# Antibody Fv variants against a LuxR-related regulator

The starting design is an antibody Fv modelled against a LuxR C-terminal-related transcriptional regulator from Actinomycetota, possibly just one domain of that protein. All structures and binding effects here are model predictions, and experiments might show otherwise.

Target: MPEPLLEPLSESETRLLRYLPTNLSVPEIAEELYVAASTAKTHVKHIYGKLGVHSRAEAVERARALGLLAPSSLERR

Starting design: VH: EVQLVESGGGLVQPGGSLRLSCAASGFTYSPLSMHWVRQAPGKGLEWVASIRMIDGITYYADSVKGRFTISADTSKNTAYLQMNSLRAEDTAVYYCARTDYYEYTGRLRYYWGQGTLVTVSS VL: DIQMTQSPSSLSASVGDRVTITCRASQSIDNSLAWYQQKPGKAPKLLIYSASKLQSGVPSRFSGSRSGTDFTLTISSLQPEDFATYYCQQRYRPPPTFGQGTKVEIK

Computed backbone of the complex, before any changes:
């Protein structure tokens, strides 16, 4: 059984994570979620911290490995 | 080439119902959100309803809350607006709009259909 | 609700003029503002998103800017095809409200 995260993602962080595979900037994700850009940036920091990563690409890769993202239907080659 | 096509408009009596459809074609990705925006004859734009696709959360203008329902069928690439208890002030052209993430090749973010007319009159 | 106050409600201008349209938000909306162009009988067309970013295919004579809660759409040299009605919309909080519109007419 893979080791679960020591600190799970919040609902807000999980919601934001689902946008990270897209080409949207963090402020553009904030617009879709109806949150302030500063709030979205904070959620991104917390996601990176909880996943143990330092970049958006790493966050997506780690999240897929942990089963936190569905195989993406948003992605095209 | 991407396309949004609204259908289901027409003439209806007050208190009646209509269901609008917005069929999407040519899109590479699933939408981020779908919207209905209306424009009464000679008037400005008024947002009506939205659905956020990641979690299905819906939002409604106060003027339509309780009477209109937005929904989407991702398998058919179609959004709907069920309109009940229609009133004369609901008379408008109804536009479907789609928020997408910017595509490398197209770089379009917001798409609009050409609208469908709803007339509520005795 | 966030009110979007658009001014002027109409203006007359000549080809080649610099045109400025202003939209004021009743509270902070960050950069979550869009500008649309609408010609009679047609759907609105997105010009500017995120306050200042030009949508693909929109001529570079269009630009958007922000100062606090005041947002400006500028057309640097008006062309015959630019006579239309322009709307702002905030996309920061539901309801994502529109301004009242500005009609740009030929002088």

Residues are numbered sequentially along each chain, without an antibody numbering scheme.

Heavy-chain L32 and I54 cover a patch formed by target R15, R18, Y19, L24 and E32. Heavy-chain Y29 and Y101 reach the target's C-terminal tail. Acidic target E28, E31 and E32 meet basic and hydroxyl-bearing side chains from both chains, while light-chain CDR-L3 rests against the target loop at Y34 and A36. Each mutant is made from the best design so far, the incumbent, and compared with it.

Mutant 1. Heavy-chain L32N changes a CDR-H1 leucine that lies against target Y19, L24 and E32. The predicted loss is large, and no reliable pose emerges. Asparagine is similar in size but polar, so it probably suits this largely nonpolar patch poorly.

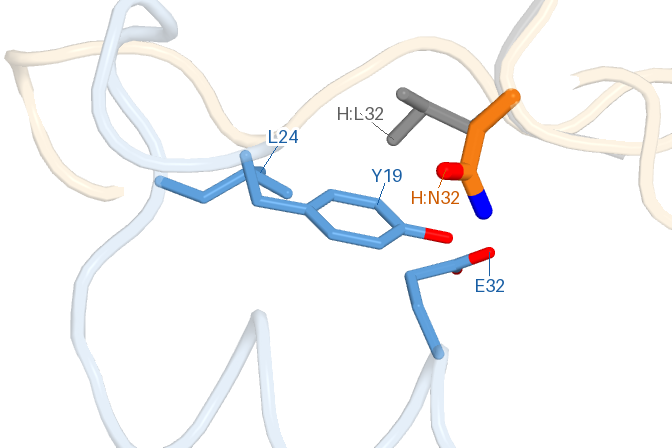
Heavy-chain L32N is overlaid on the incumbent's pose near target Y19, L24 and E32, with the old side chain gray, the new one orange and target residues blue. Dashes in these pictures mark polar contacts in a single prediction; the text goes by what most predictions agree on, which may be fewer bonds.

Mutant 2. Heavy-chain I54Y replaces a CDR-H2 residue that nestles against target R15, R18 and Y19 and makes a backbone hydrogen bond with R18. The mutant scores far below the incumbent. Its placement is uncertain, but a long aromatic side chain may not fit where the compact isoleucine does.

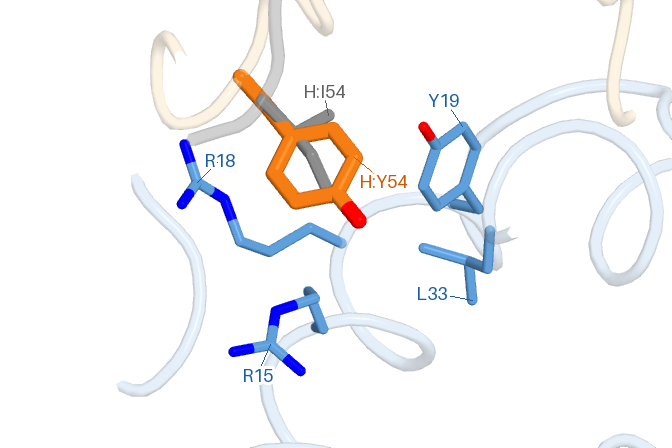
Heavy-chain I54Y is overlaid on the incumbent's pose near target R15, R18, Y19 and L33.

Mutant 3. Heavy-chain R52Q removes a CDR-H2 positive charge that sits near target R15, on a side chain touching target L33. This is a poorer predicted binder, with no dependable pose. Whatever relief comes from removing the like charge seems to be outweighed by losing arginine's fit.

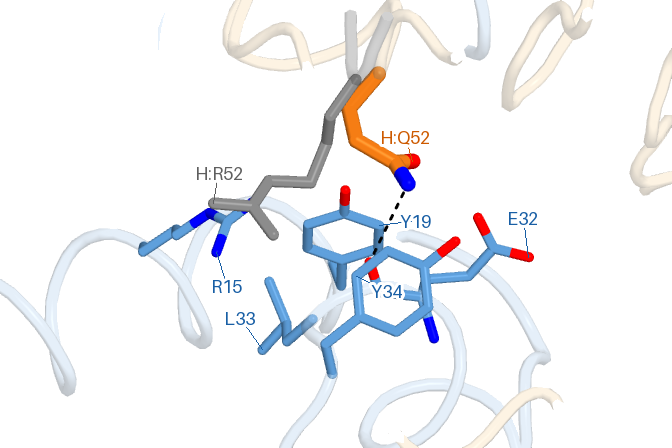
Heavy-chain R52Q is shown with target R15, Y19, E32, L33 and Y34.

Mutant 4. Light-chain P94H alters the CDR-L3 proline resting on target Y34. The change is predicted to be strongly deleterious, and the complex is not modelled with confidence. Proline may both shape the loop and give the tyrosine a compact surface to lean on.

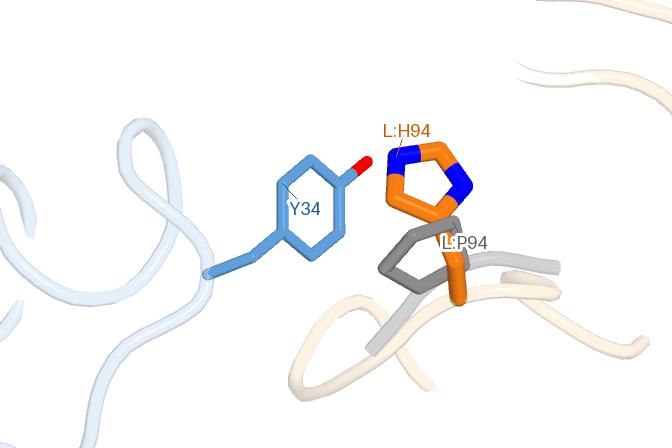
Light-chain P94H is shown beside target Y34.

Mutant 5. Heavy-chain Y102I swaps a CDR-H3 tyrosine that only grazes target N23. The change is predicted to be neutral and is not kept. Isoleucine grazes N23 too, suggesting that the ring contributes little here.

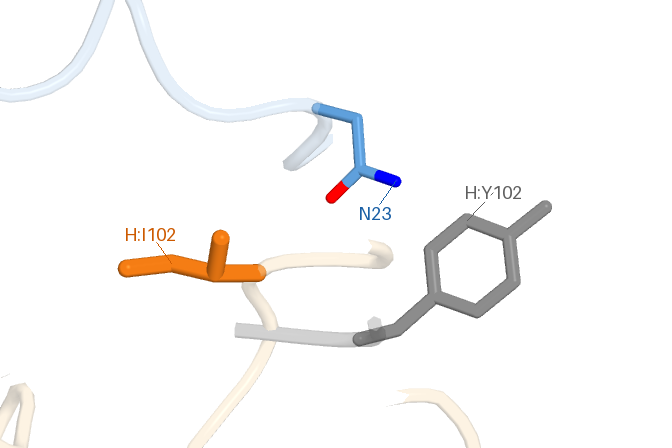
Heavy-chain Y102I is shown beside target N23.

Mutant 6. Light-chain R93K changes a CDR-L3 arginine in faint contact with target Y34, V35 and A36. The result is a predicted gain, and this mutant becomes the incumbent. Lysine keeps the charge and brushes only Y34, while heavy-chain Y29 loses its contact with target E75. These contacts do not explain the gain.

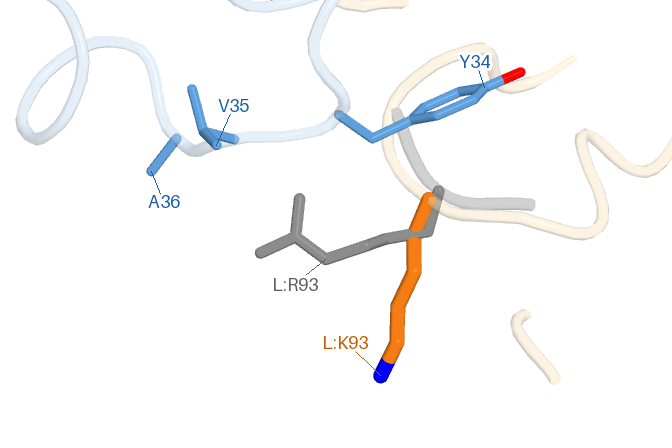
Light-chain R93K is shown with target Y34, V35 and A36.

Mutant 7. Heavy-chain S33R replaces the CDR-H1 serine that hydrogen-bonds to target E32. This is a much poorer predicted binder, and it yields no trustworthy pose. Arginine could in principle pair with the glutamate, but there is probably too little room for it.

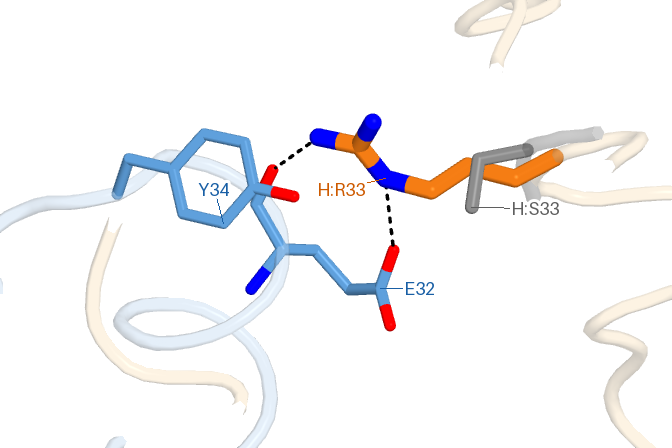
Heavy-chain S33R is shown with target E32 and Y34.

Mutant 8. Heavy-chain L32N is now tried alongside light-chain K93, with the leucine still against target Y19, L24 and E32. It scores far below the incumbent, again without a reliable pose. The result in both backgrounds points to a poor match between this patch and a polar amide.

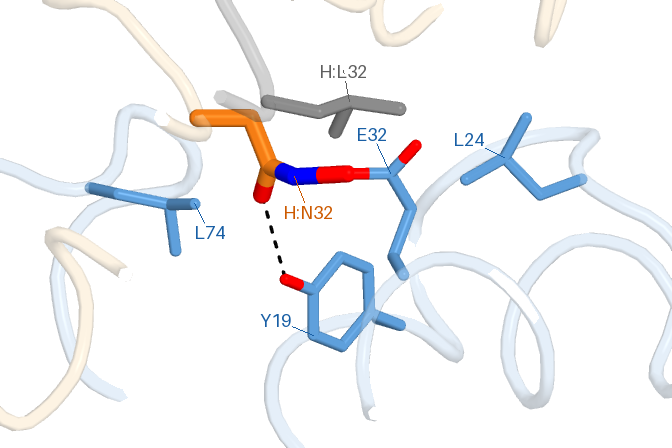
Heavy-chain L32N is shown with target Y19, L24, E32 and L74.

Mutant 9. Heavy-chain L32G removes that side chain from target Y19, L24 and E32 altogether. The change is predicted to be damaging. Glycine holds no lasting contact and the pose shifts. Heavy-chain P31, D55 and Y101 pick up target T22, R15 and Y19, respectively. Meanwhile, heavy-chain R52 and light-chain D30 lose hydrogen bonds to the target backbone at E32 and A37, and light-chain Y92 leaves target A36. Leucine appears to anchor the pose, and an empty space may be easier to accommodate than a buried amide.

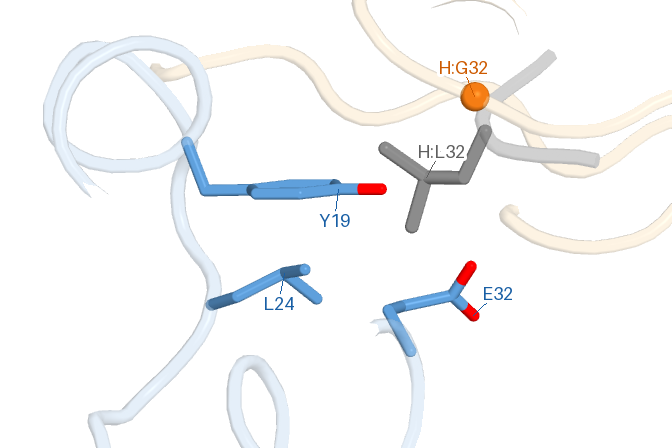
Heavy-chain L32G is shown with target Y19, L24 and E32.

Mutant 10. Light-chain Y92W enlarges the CDR-L3 aromatic residue lying on target A36. A large predicted loss follows, and the pose is unresolved. The wider indole may crowd the target loop.

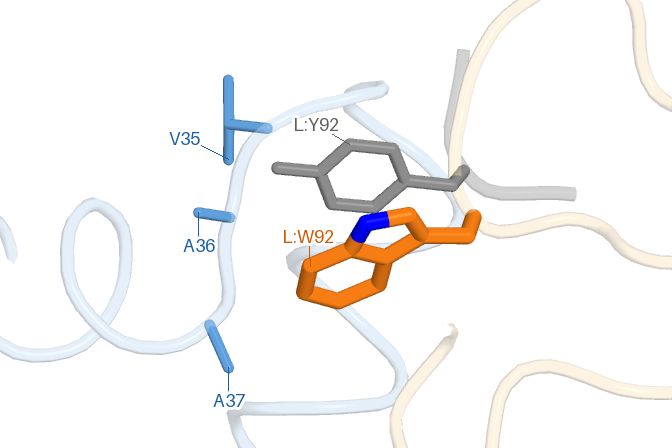
Light-chain Y92W is shown with target V35, A36 and A37.

Mutant 11. Heavy-chain Y29F takes the hydroxyl off a CDR-H1 tyrosine that now touches target L74. The mutant scores below the incumbent. Phenylalanine finds no stable contact. Heavy-chain S33 gains a backbone hydrogen bond with target E32, and heavy-chain Y101 meets target N23. However, three hydrogen bonds disappear: heavy-chain R52 to target E32, heavy-chain Y110 to target E31, and light-chain D30 to target A37. The ring may be keeping its bulk without offering useful contact.

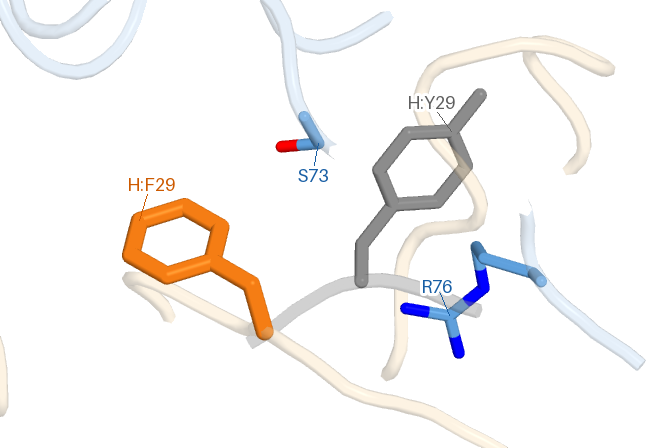
Heavy-chain Y29F is shown with target S73 and R76.

Mutant 12. Light-chain P94F puts a nonpolar ring in place of the proline on target Y34. This is predicted to be severely damaging, and no credible pose is found. Histidine fares similarly, so added bulk or lost loop rigidity is a likelier cause than polarity.

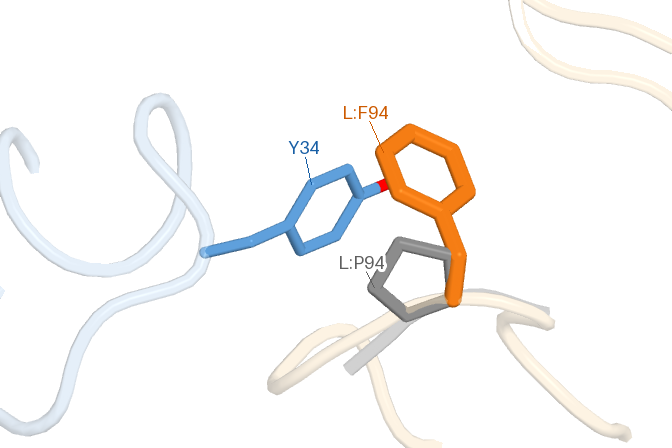
Light-chain P94F is overlaid on the incumbent's pose beside target Y34.

Mutant 13. Heavy-chain F27S shrinks a CDR-H1 residue with no regular target contact. The change is predicted to be tolerated, scoring about level with the incumbent, and is not retained. Serine also stays off the target. Heavy-chain Y101 gains a hydrogen bond to the target N23 backbone, while heavy-chain L32 loses target Y19 and L24 and heavy-chain Y110 loses target E31. The contacts leave it unclear why these losses cost so little.

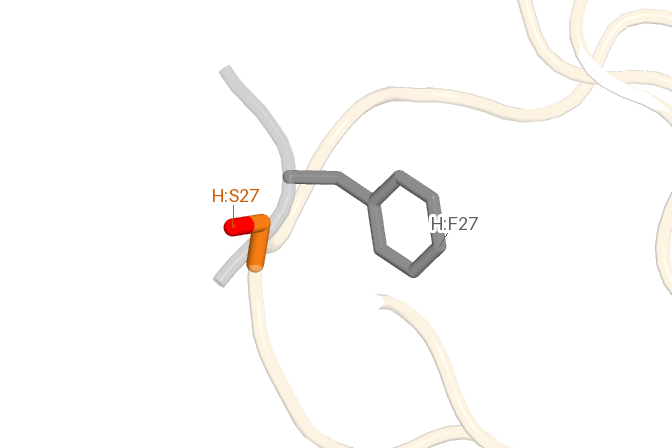
Heavy-chain F27S is shown with no target residue near enough to draw.

Mutant 14. Heavy-chain R52M replaces the arginine near target R15, which in this incumbent touches target L33 and hydrogen-bonds to the target E32 backbone. The mutant is a far poorer predicted binder, with no settled pose. Methionine offers a long nonpolar chain but cannot donate that hydrogen bond, which may explain the loss.

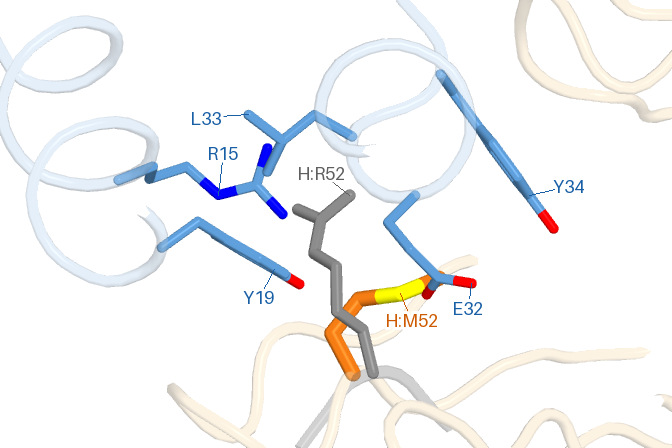
Heavy-chain R52M is shown with target R15, Y19, E32, L33 and Y34.

Mutant 15. Heavy-chain Y29G deletes the side chain touching target L74. The change is predicted to be beneficial and joins light-chain K93 in the incumbent. Glycine has no persistent target contact, but heavy-chain Y102 gains a backbone hydrogen bond with target N23. Given the phenylalanine result, the benefit may come from clearing space or freeing the backbone near the target's tail.

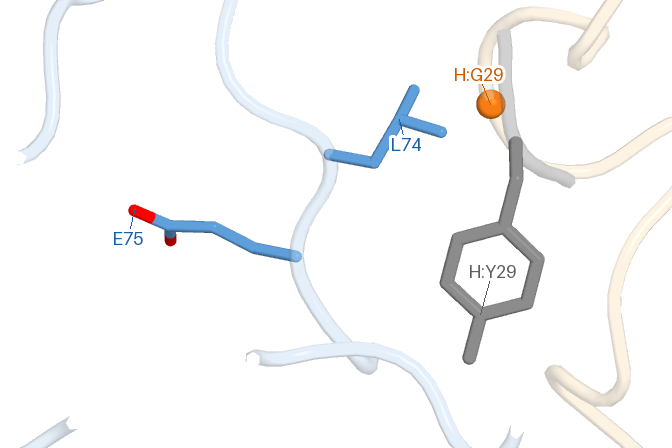
Heavy-chain Y29G is shown with target L74 and E75.

Mutant 16. Heavy-chain E103G removes a CDR-H3 glutamate that makes no consistent target contact. The mutant scores above the incumbent and replaces it. G103 forms a backbone-to-backbone hydrogen bond with target R77, which also gains backbone hydrogen bonds with heavy-chain T28 and S30. In exchange, heavy-chain R98 lies near the like charge of R77, heavy-chain Y102 loses its bond with target N23, and heavy-chain R109 loses a salt bridge with target E32. Glycine probably lets the tail settle between CDR-H1 and CDR-H3.

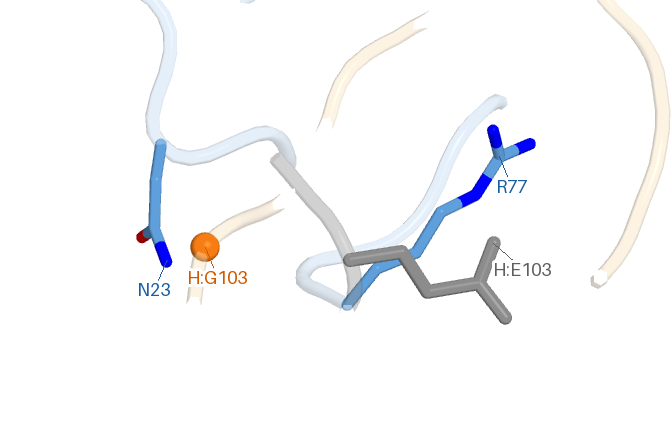
Heavy-chain E103G is shown with target N23 and R77.

Mutant 17. Heavy-chain G29D adds an acidic side chain where glycine just skims target R77. The outcome is a predicted loss. Aspartate forms no lasting contact with the arginine, heavy-chain T28 and S30 lose their bonds to it, and heavy-chain R98 is no longer close to it. Open space or backbone freedom seems to matter more here than opposite charge.

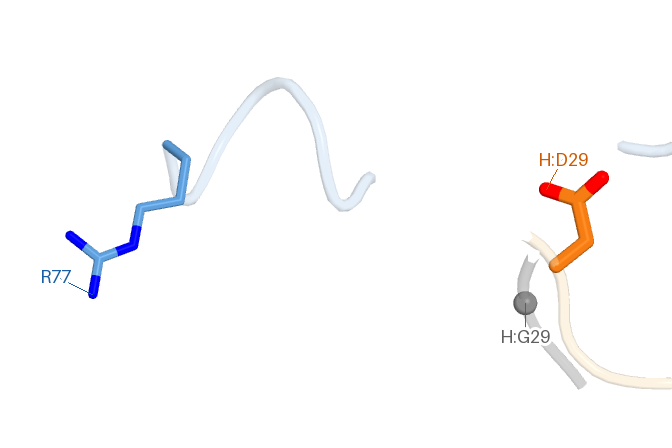
Heavy-chain G29D is shown beside target R77.

Mutant 18. Heavy-chain R52Q is applied to the current incumbent, whose arginine sits near target R15, touches L33 and bonds to the E32 backbone. The change is predicted to be deleterious. Glutamine keeps the bond to E32 and adds one to R15, but no longer lies against L33. Together with the methionine result, this suggests that the position needs both reach and a hydrogen-bond donor.

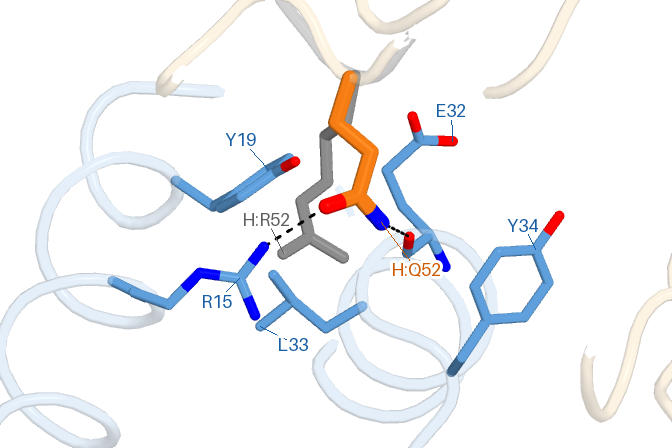
Heavy-chain R52Q is shown with target R15, Y19, E32, L33 and Y34.

The best design is mutant 16, carrying light-chain R93K and heavy-chain Y29G and E103G. It is a far better predicted binder than the start, and its interface is modelled with confidence.

Final design: VH: EVQLVESGGGLVQPGGSLRLSCAASGFTGSPLSMHWVRQAPGKGLEWVASIRMIDGITYYADSVKGRFTISADTSKNTAYLQMNSLRAEDTAVYYCARTDYYGYTGRLRYYWGQGTLVTVSS VL: DIQMTQSPSSLSASVGDRVTITCRASQSIDNSLAWYQQKPGKAPKLLIYSASKLQSGVPSRFSGSRSGTDFTLTISSLQPEDFATYYCQQRYKPPPTFGQGTKVEIK

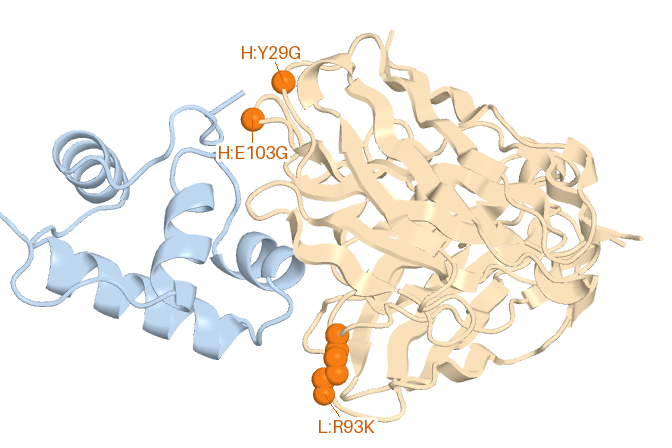
The final complex shows the target in pale blue, the binder in pale orange and the side chains that differ from the start as orange spheres.

For this target, the predictions favor aliphatic side chains on the patch around Y19, supplied by heavy-chain L32 and I54. Target E32 is best met by a small hydrogen-bonding residue at heavy-chain 33 and by heavy-chain R52, which also covers target L33. The target loop at Y34 and A36 suits light-chain P94 and Y92, with lysine preferred to arginine between them. Light-chain S32 and R91 hold target E31 in the final model, though neither is varied here.

At the target's tail, the predictions favor room. With glycine at heavy-chain 29 and 103, target R77 makes backbone hydrogen bonds, a salt bridge with heavy-chain D100 and close contact with heavy-chain Y101. R77 ends the sequence shown, so this arrangement could differ in a longer protein.

The predictions argue against asparagine or glycine at heavy-chain 32, and against bulkier residues at heavy-chain 33 and 54 or light-chain 92 and 94. They also disfavor trading heavy-chain R52 for glutamine or methionine, or adding a charge at heavy-chain 29 merely because an opposite one lies nearby.